Sequential side-chain swaps in a nanobody against a pyridoxamine 5'-phosphate oxidase N-terminal domain-containing protein

Target, the pyridoxamine 5'-phosphate oxidase N-terminal domain-containing protein of Paraoerskovia marina (possibly one domain of it): MTSQNTDLRDESFLALTTFRRSGEGVATPVWAARDPQVDGALVVVTDLHSGKVKRLRNNPTITLQPCDARGNVRGETVTGTAVVLDGTTPADEATRKAAHAALRKKYGWQARALDLASKFRRKQERTYLRLTLDDGQDATA
Binder, the starting nanobody of 115 residues: QVQLQESGGGLVQAGGSLRLSCAASGSIISRAMSTWYRQAPGKQREWVATMTKRGDLYYASSVEGRFTLSRDNAKNTVYLQMNSLKPEDTAVYYCNLILGSSFYWGQGTQVTVSS

A model of the two together, with the target as the first chain:
Amino acid sequence: MTSQNTDLRDESFLALTTFRRSGEGVATPVWAARDPQVDGALVVVTDLHSGKVKRLRNNPTITLQPCDARGNVRGETVTGTAVVLDGTTPADEATRKAAHAALRKKYGWQARALDLASKFRRKQERTYLRLTLDDGQDATA
Amino acid sequence: QVQLQESGGGLVQAGGSLRLSCAASGSIISRAMSTWYRQAPGKQREWVATMTKRGDLYYASSVEGRFTLSRDNAKNTVYLQMNSLKPEDTAVYYCNLILGSSFYWGQGTQVTVSS
């Protein structure tokens, strides 16, 4: 299959796989934006209490794959790692604010819908992930 | 189609060292993310260490500083060097590779650390 050389970081939806203790992957479609603080990284908004946050605290390994809004995957899978951005310092808060702003910039109207959904779920707590991608540099080695 | 063969397990006294190997049947190690898991008797499997495709290393806190991942692309093999072994490290160790959308598992190699 010939790739269209579309940068994964520009896709509207990515299937983010996190791993259970067993090594079994759990894939969910996510919004992702370029990280304003770390070149080449992505940021993702998620529920602080989600399964993916729980899994990432035990195993930082991820894969990413382009998908449509329904979660149907296409193209090549990229490996990587993720960290949960849940620190408590003022710098950590600034990092989350920057991630939020990047997602709002990329998704515009959809980001407004995300904010509205959070208002209806009063127990909802947001957090953010920073994804570091394994994007093919060692294919020549 | 890809086959993984783990080796290097065995019985060792506490404080000793072992090197586990995970050999792949194809030239894929440089293109794969490599992970080790382990499972002690009566316990859930747990993540031990990961080497990303580009070579970044991540370790579980229980092994950090004692275990070292490496690879030899020419031999298509990933290594887990285990130093300062403790009885708590006794487990079956499993190699896992992620290549594209494919996940490959070895059959496991037993490591037993006697006190």
């Amino acid at each position: 299959m010939t790739s269209q050389n579309t940068d994964l970081r520009d896709e509207s939806f990515l299937a983010l796989t996190t791993f259970r203790r067993s090594g079994e992957g759990v894939a969910t479609p996510v919004w992702a934006a370029r990280d304003p603080q770390v070149d080449g990284a992505l940021v993702v908004v998620t529920d602080l209490h989600s399964g993916k946050v729980k899994r990432l605290r035990n195993n930082p390994t991820i894969t990413l794959q382009p998908c449509d809004a329904r979660g149907n995957v296409r193209g090549e899978t990229v490996t990587g790692t993720a960290v949960v951005l849940d620190g408590t310092t003022p710098a950590d808060e600034a990092t989350r604010k920057a991630a939020h702003a990047a997602l709002r910039k990329k998704y515009g109207w959809q980001a407004r819908a995300l904010d509205l959904a959070s208002k209806f779920r009063r127990k909802q707590e947001r957090t953010y992930l920073r994804l570091t991608l394994d994007d093919g540099q060692d294919a020549t080695a | 189609q890809v086959q993984l063969q783990e080796s290097g397990g065995g019985l060792v006294q506490a404080g000793g060292s072992l090197r586990l190997s995970c050999a792949a049947s194809g030239s894929i190690i440089s293109r794969a993310m490599s992970t080790w898991y382990r499972q002690a008797p009566g316990k859930q499997r747990e993540w031990v260490a990961t080497m990303t495709k580009r070579g970044d290393l991540y370790y579980a806190s229980s092994v950090e500083g004692r275990f070292t991942l490496s690879r030899d692309n020419a031999k298509n093999t990933v290594y887990l060097q285990m130093n300062s072994l403790k009885p708590e490290d006794t487990a079956v160790y499993y190699c896992n590779l992620i290549l594209g959308s494919s996940f490959y598992w070895g059959q496991g190699t037993q490591v037993t650390v006697s006190s």

Residues were numbered sequentially along each chain as shown. The site on the target was mostly a strand surface rich in threonine (Thr61, Thr63, Thr79, Thr81), with Phe19 as its aromatic patch, Gly23 and Ser22 at one edge, and a loop carrying the acidic Asp134 at another. In the starting complex, binder Met33 packed on target Thr61 and Thr79, and binder Ile98 on target Phe19, Thr63 and Thr79. Binder Thr50 hydrogen-bonded to target Thr61, and the backbones of binder Lys53 and Arg54 to target Asp134. Binder framework residues Tyr37, Arg45, Trp47 and Trp105 held the edge formed by target Ser22, Gly23, Asn58, Asn59 and Pro60.

All structures and binding changes described here were computed by a model; none was measured. Each round altered the running best, the most favorably ranked design up to that point.

The first round put aspartate in place of Thr52 and asparagine in place of Tyr58, both in CDR2. Thr52 had lightly touched target Thr81 and Asp134; Tyr58 had packed on target Pro60 and Thr81 and hydrogen-bonded to Thr81. Predicted binding after the two swaps was much weaker, and the running best was kept. The model could not place the new side chains reliably. One likely factor was charge, since Asp52 would have brought a second negative group near target Asp134.

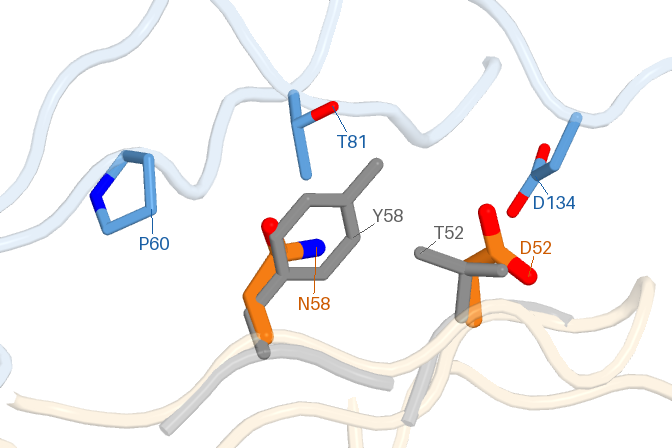
Close-up of aspartate in place of Thr52 and asparagine in place of Tyr58, with old side chains gray, new ones orange and target Pro60, Thr81 and Asp134 blue. Throughout, dashed lines are the polar contacts of just the one model drawn; only those that persist from model to model count as bonds in the text.

The second round put phenylalanine in place of Ser30 in CDR1, which had no steady target contact, and asparagine in place of Ser101 in CDR3, which had hydrogen-bonded to target Thr77. From what the model said, the pair likely had almost no effect on binding, and it was not carried forward. Phe30 still found no steady partner. Asn101 hydrogen-bonded to target Gln65 and to both the side chain and backbone of target Thr77. Why these extra bonds brought no predicted benefit was not evident from the contacts.

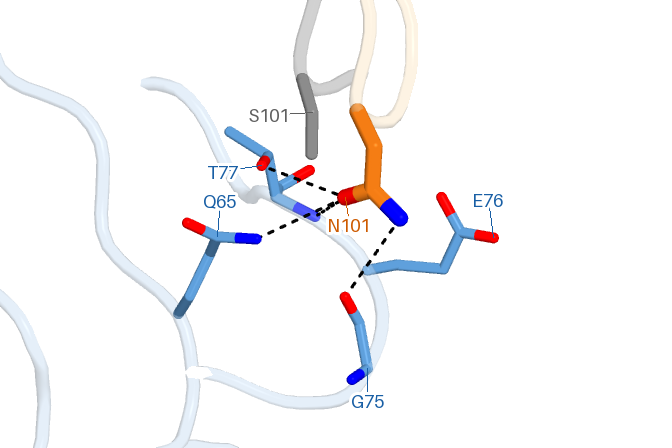
Close-up of asparagine in place of Ser101, with target Gln65, Gly75, Glu76 and Thr77 drawn.

The third round again put asparagine in place of Ser101, now with leucine in place of Gly100, which had only brushed target Thr77. The predicted consequence for complex formation was a loss, and the running best stood. Leu100 packed on target Glu76 and its backbone bonded to target Thr77, while Asn101 kept its new hydrogen bonds. Binder Thr50, however, lost its hydrogen bond to target Thr61. Leucine's greasy side chain was probably a poor partner for the charged Glu76.

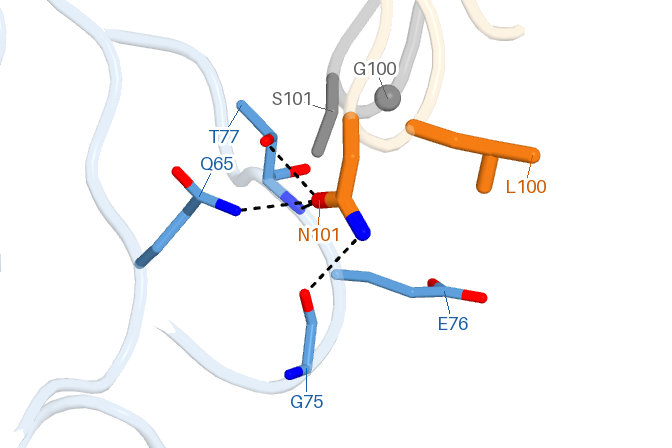
Close-up of asparagine in place of Ser101 and leucine in place of Gly100, with target Gln65, Gly75, Glu76 and Thr77 drawn.

The fourth round put tyrosine in place of Thr52 and histidine in place of Lys53. Thr52 had lightly touched target Thr81 and Asp134; Lys53 had packed on target Asp134 and Asp138, with a backbone hydrogen bond to Asp134. Against the running best, the double variant was predicted to be far weaker, and it was dropped. No reliable placement emerged, so the contacts could not explain the loss. Tyrosine's bulk at a position that had held a small side chain may have contributed.

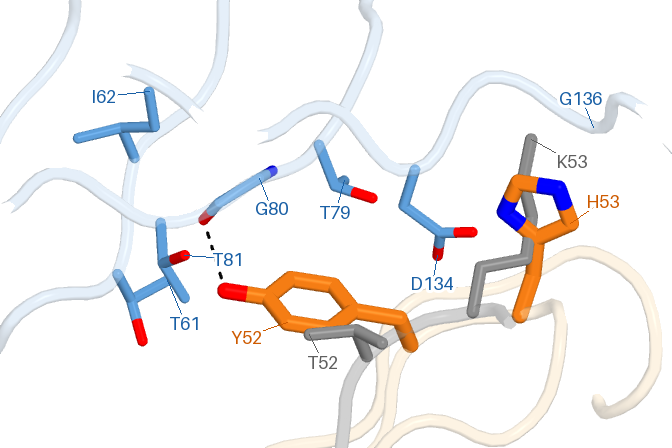
Close-up of histidine in place of Lys53 and tyrosine in place of Thr52, with target Thr61, Ile62, Thr79, Gly80, Thr81, Asp134 and Gly136 drawn.

The fifth round put histidine in place of Tyr58, the residue on target Pro60 and Thr81, and tyrosine in place of Ile98, which had packed on target Phe19, Thr63 and Thr79. Predicted binding by this variant trailed that of the running best, which was retained. His58 kept only its packing on Thr81. Tyr98 touched target Thr63, Thr77 and Thr79 but no longer Phe19. The larger, more polar tyrosine probably suited the isoleucine's place less well, though the two swaps were not separated.

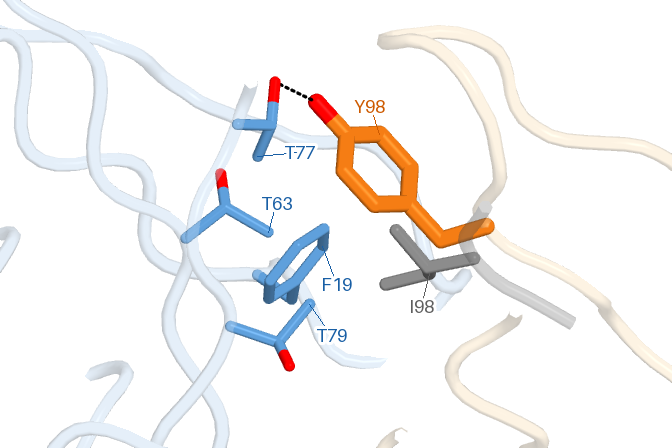
Close-up of tyrosine in place of Ile98, with target Phe19, Thr63, Thr77 and Thr79 drawn.

The sixth round put threonine in place of Met33, which had packed on target Thr61 and Thr79, and tryptophan in place of Ile98, still on Phe19, Thr63 and Thr79. Basically, the model had this pair pushing binding sharply downward, and neither swap was kept. The new side chains had no dependable placement. The likely problem was size in both directions: threonine is smaller than methionine, and tryptophan much larger than isoleucine.

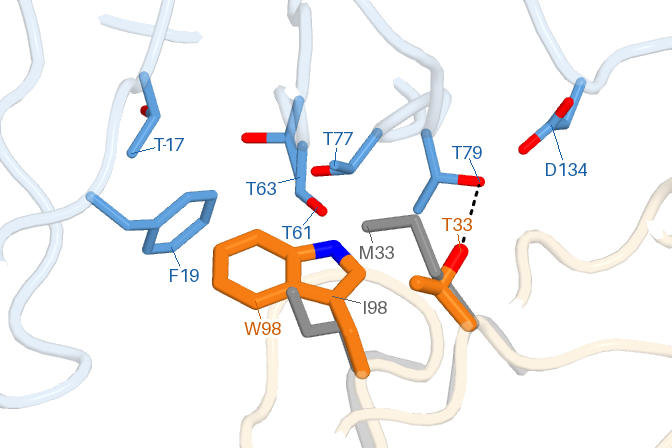
Close-up of tryptophan in place of Ile98 and threonine in place of Met33, with target Thr17, Phe19, Thr61, Thr63, Thr77, Thr79 and Asp134 drawn.

The seventh round put tryptophan in place of Tyr58, with its packing on target Pro60 and Thr81 and its hydrogen bond to Thr81, and arginine in place of Gly100, which had grazed target Thr77. Predicted binding after these swaps was about the same, and the running best was left unchanged. Trp58 kept the packing and added target Val83 but lost the hydrogen bond; Arg100 formed a salt bridge with target Glu76. These gains and the loss may have roughly cancelled.

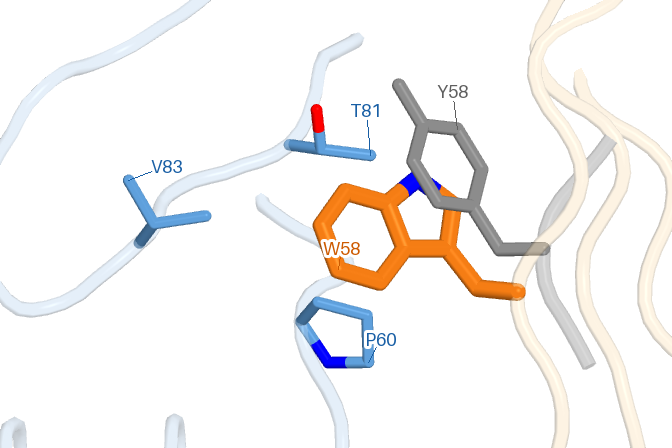
Close-up of tryptophan in place of Tyr58, with target Pro60, Thr81 and Val83 drawn.

The eighth round put lysine in place of Tyr58 and valine in place of Ile98, each old residue having the contacts already described. From what the model said, the pair likely diminished binding, and it was set aside. Lys58 only grazed target Thr81, and Val98 reached Thr79 but neither Phe19 nor Thr63. Binder Thr52 gained a hydrogen bond to target Asp134. The shorter valine and the loss of the aromatic ring at position 58 both plausibly reduced packing.

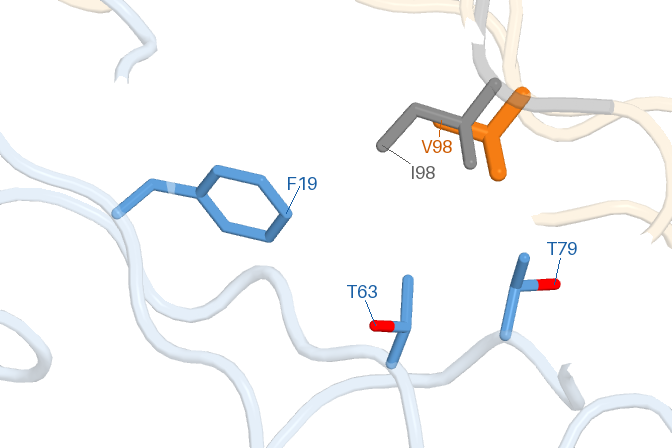
Close-up of valine in place of Ile98, with target Phe19, Thr63 and Thr79 drawn.

The ninth round put threonine in place of Asp56, which had no steady target contact, and glutamine in place of Phe103, which had packed on target Phe19. The predicted consequence for complex formation was a gain, and both swaps entered the running best. The side chain of Gln103 hydrogen-bonded to the backbone of target Gly23, while Thr56 lightly touched target Asp134. Binder Met33 moved from target Thr61 to Phe19. The new polar bond was a plausible source of the gain, although Thr56 may have shared in it.

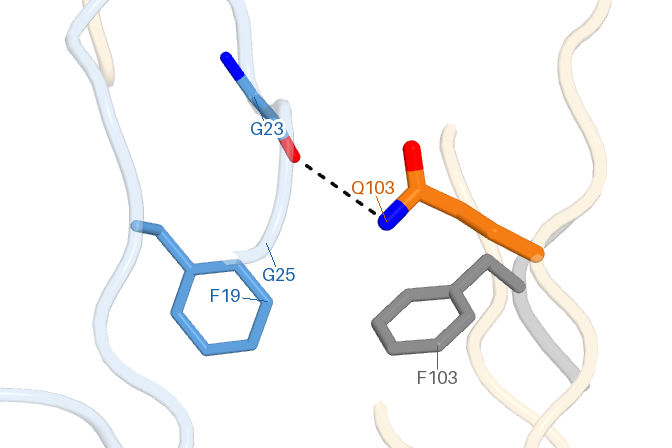
Close-up of glutamine in place of Phe103, with target Phe19, Gly23 and Gly25 drawn.

The tenth round put histidine in place of Thr50, by then packed on target Thr61, and arginine in place of Lys53, whose backbone now bonded to target Thr79. Against the running best, the variant was predicted to be far weaker, and it was rejected. His50 packed on target Pro60, Thr61 and Thr81 and hydrogen-bonded to both threonines, but Arg53 merely brushed Thr79, and binder Thr52 lost its hydrogen bond to target Asp134. Lysine and arginine carry the same charge, so charge alone did not account for the result.

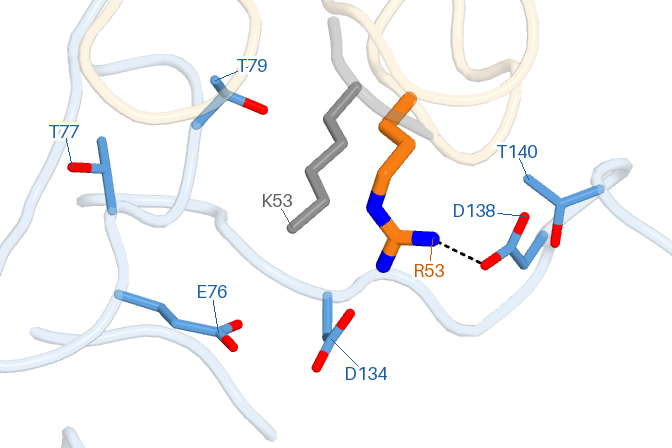
Close-up of arginine in place of Lys53, with target Glu76, Thr77, Thr79, Asp134, Asp138 and Thr140 drawn.

The eleventh round repeated histidine in place of Thr50, this time with histidine in place of Tyr58, which had packed on target Thr81. Predicted binding by this variant surpassed that of the running best, and both histidines were carried forward. His50 made the same contacts as in the previous round, and His58 still packed on Thr81. The binder also shifted, with Met33 returning to target Thr61 and reaching Gly80. Histidine at position 50 could both pack and hydrogen-bond, a likely advantage, though the pair was not dissected.

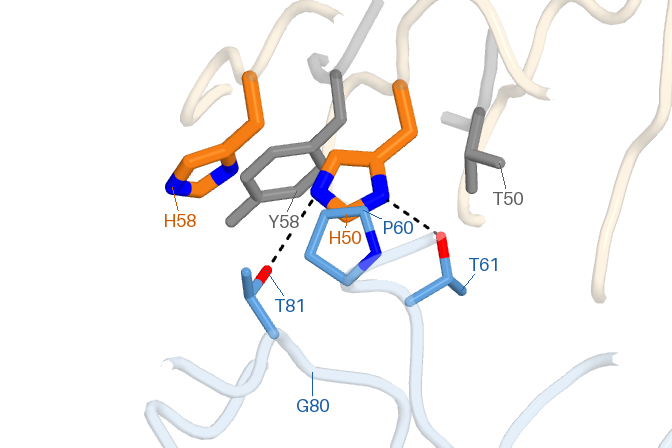
Close-up of histidine in place of Thr50 and histidine in place of Tyr58, with target Pro60, Thr61, Gly80 and Thr81 drawn.

The twelfth round put threonine in place of Met33, then on target Thr61, Thr79 and Gly80, and threonine in place of His50, with its contacts to Pro60, Thr61 and Thr81. Basically, the model had the pair pushing binding steeply downward, and the running best remained. Thr33 kept only target Thr79, with a hydrogen bond, and Thr50 only Thr61. Two smaller side chains probably left too little packing.

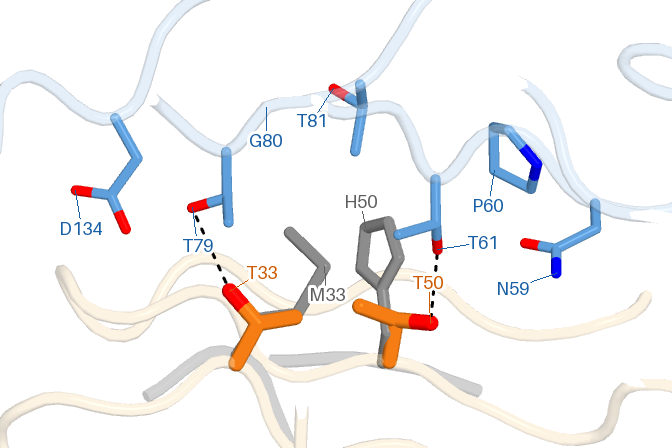
Close-up of threonine in place of His50 and threonine in place of Met33, with target Asn59, Pro60, Thr61, Thr79, Gly80, Thr81 and Asp134 drawn.

The thirteenth round put arginine in place of Lys53, which had bonded to target Asp134 through side chain and backbone, and glutamine in place of Ile98, which had packed on target Phe19 and Thr79. Predicted binding after these swaps was much weaker, and neither was adopted. Arg53 kept only the backbone bond, and Gln98 touched only Thr63. A polar side chain probably served poorly beside the aromatic Phe19.

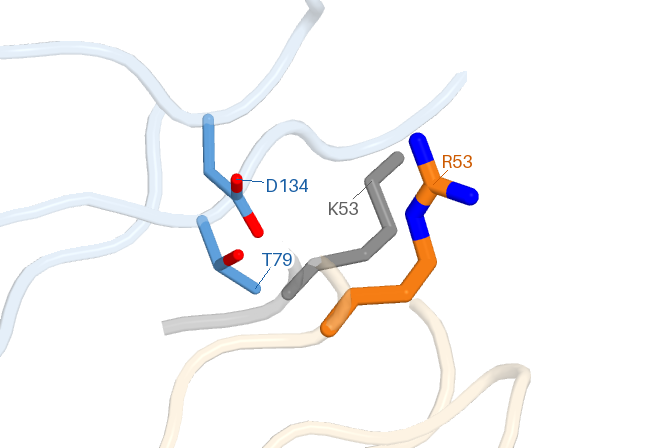
Close-up of arginine in place of Lys53, with target Thr79 and Asp134 drawn.

The fourteenth round put glutamate in place of Thr56, which had no steady contact, and asparagine in place of His58, which had packed on target Thr81. From what the model said, the pair likely enhanced binding, and it joined the running best. Glu56 lightly touched target Thr81 and Thr132, and Asn58 only grazed Thr81. Elsewhere, the side chain of binder Arg54 hydrogen-bonded to the backbone of target Leu133, and Ile98 regained Thr63. These indirect changes may have mattered more than the new side chains' own slight contacts.

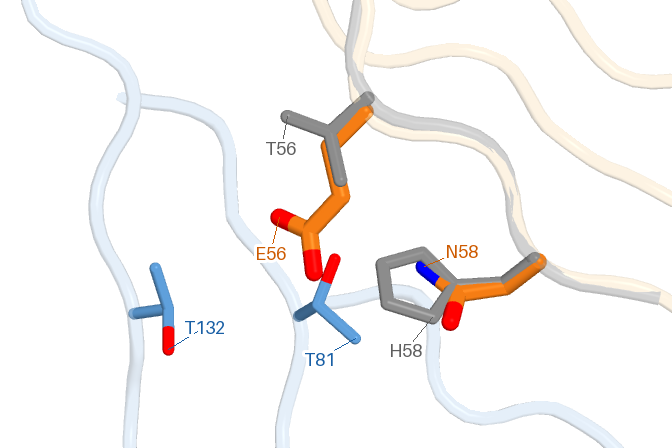
Close-up of asparagine in place of His58 and glutamate in place of Thr56, with target Thr81 and Thr132 drawn.

The fifteenth round put threonine in place of Gly100 and asparagine in place of Ser101, both old residues only grazing target Thr77. The predicted consequence for complex formation was a loss, and the running best was not changed. Thr100 packed on target Glu76 and its backbone bonded to Thr77, but Asn101 made only slight contact. Binder Ile98 lost target Thr63 and Arg45 lost its packing on Ser22, which may have outweighed the local gains.

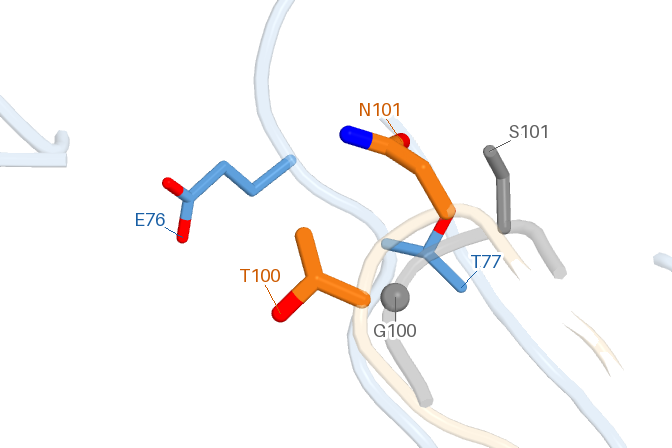
Close-up of threonine in place of Gly100 and asparagine in place of Ser101, with target Glu76 and Thr77 drawn.

The overall best was therefore the design from the fourteenth round, carrying His50, Glu56, Asn58 and Gln103, and predicted to bind far better than the start: QVQLQESGGGLVQAGGSLRLSCAASGSIISRAMSTWYRQAPGKQREWVAHMTKRGELNYASSVEGRFTLSRDNAKNTVYLQMNSLKPEDTAVYYCNLILGSSQYWGQGTQVTVSS

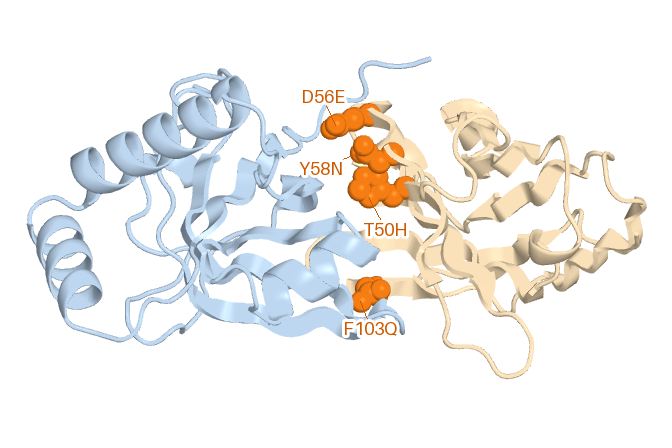
The whole final complex, with the target pale blue, the binder pale orange and the side chains that differ from the start as orange spheres.

Taken together, the predictions favored a binder that filled the threonine-rich strands with medium-sized side chains. At position 98 they favored isoleucine, on target Phe19, Thr63 and Thr79; valine, tyrosine, tryptophan and glutamine all appeared in losing pairs. At position 33 they favored methionine over threonine, and at position 50 a histidine able to pack on Pro60 and bond to Thr61 and Thr81, provided Lys53 was left alone. Every swap of Lys53 sat in a heavily losing pair, as did both swaps of Thr52, so the stretch facing Asp134 was best left intact, and added negative charge at position 52 was best avoided. Near Gly23, a glutamine at position 103 looked better than phenylalanine. Position 58 depended on context: asparagine appeared in both a losing and a winning pair, as did histidine. Gly100 was best kept, since leucine and threonine came with losses and arginine with no gain, and extra hydrogen bonds from Asn101 never paid off. Because every round changed two residues at once, these preferences remain inferences about pairs, not proven effects of single side chains.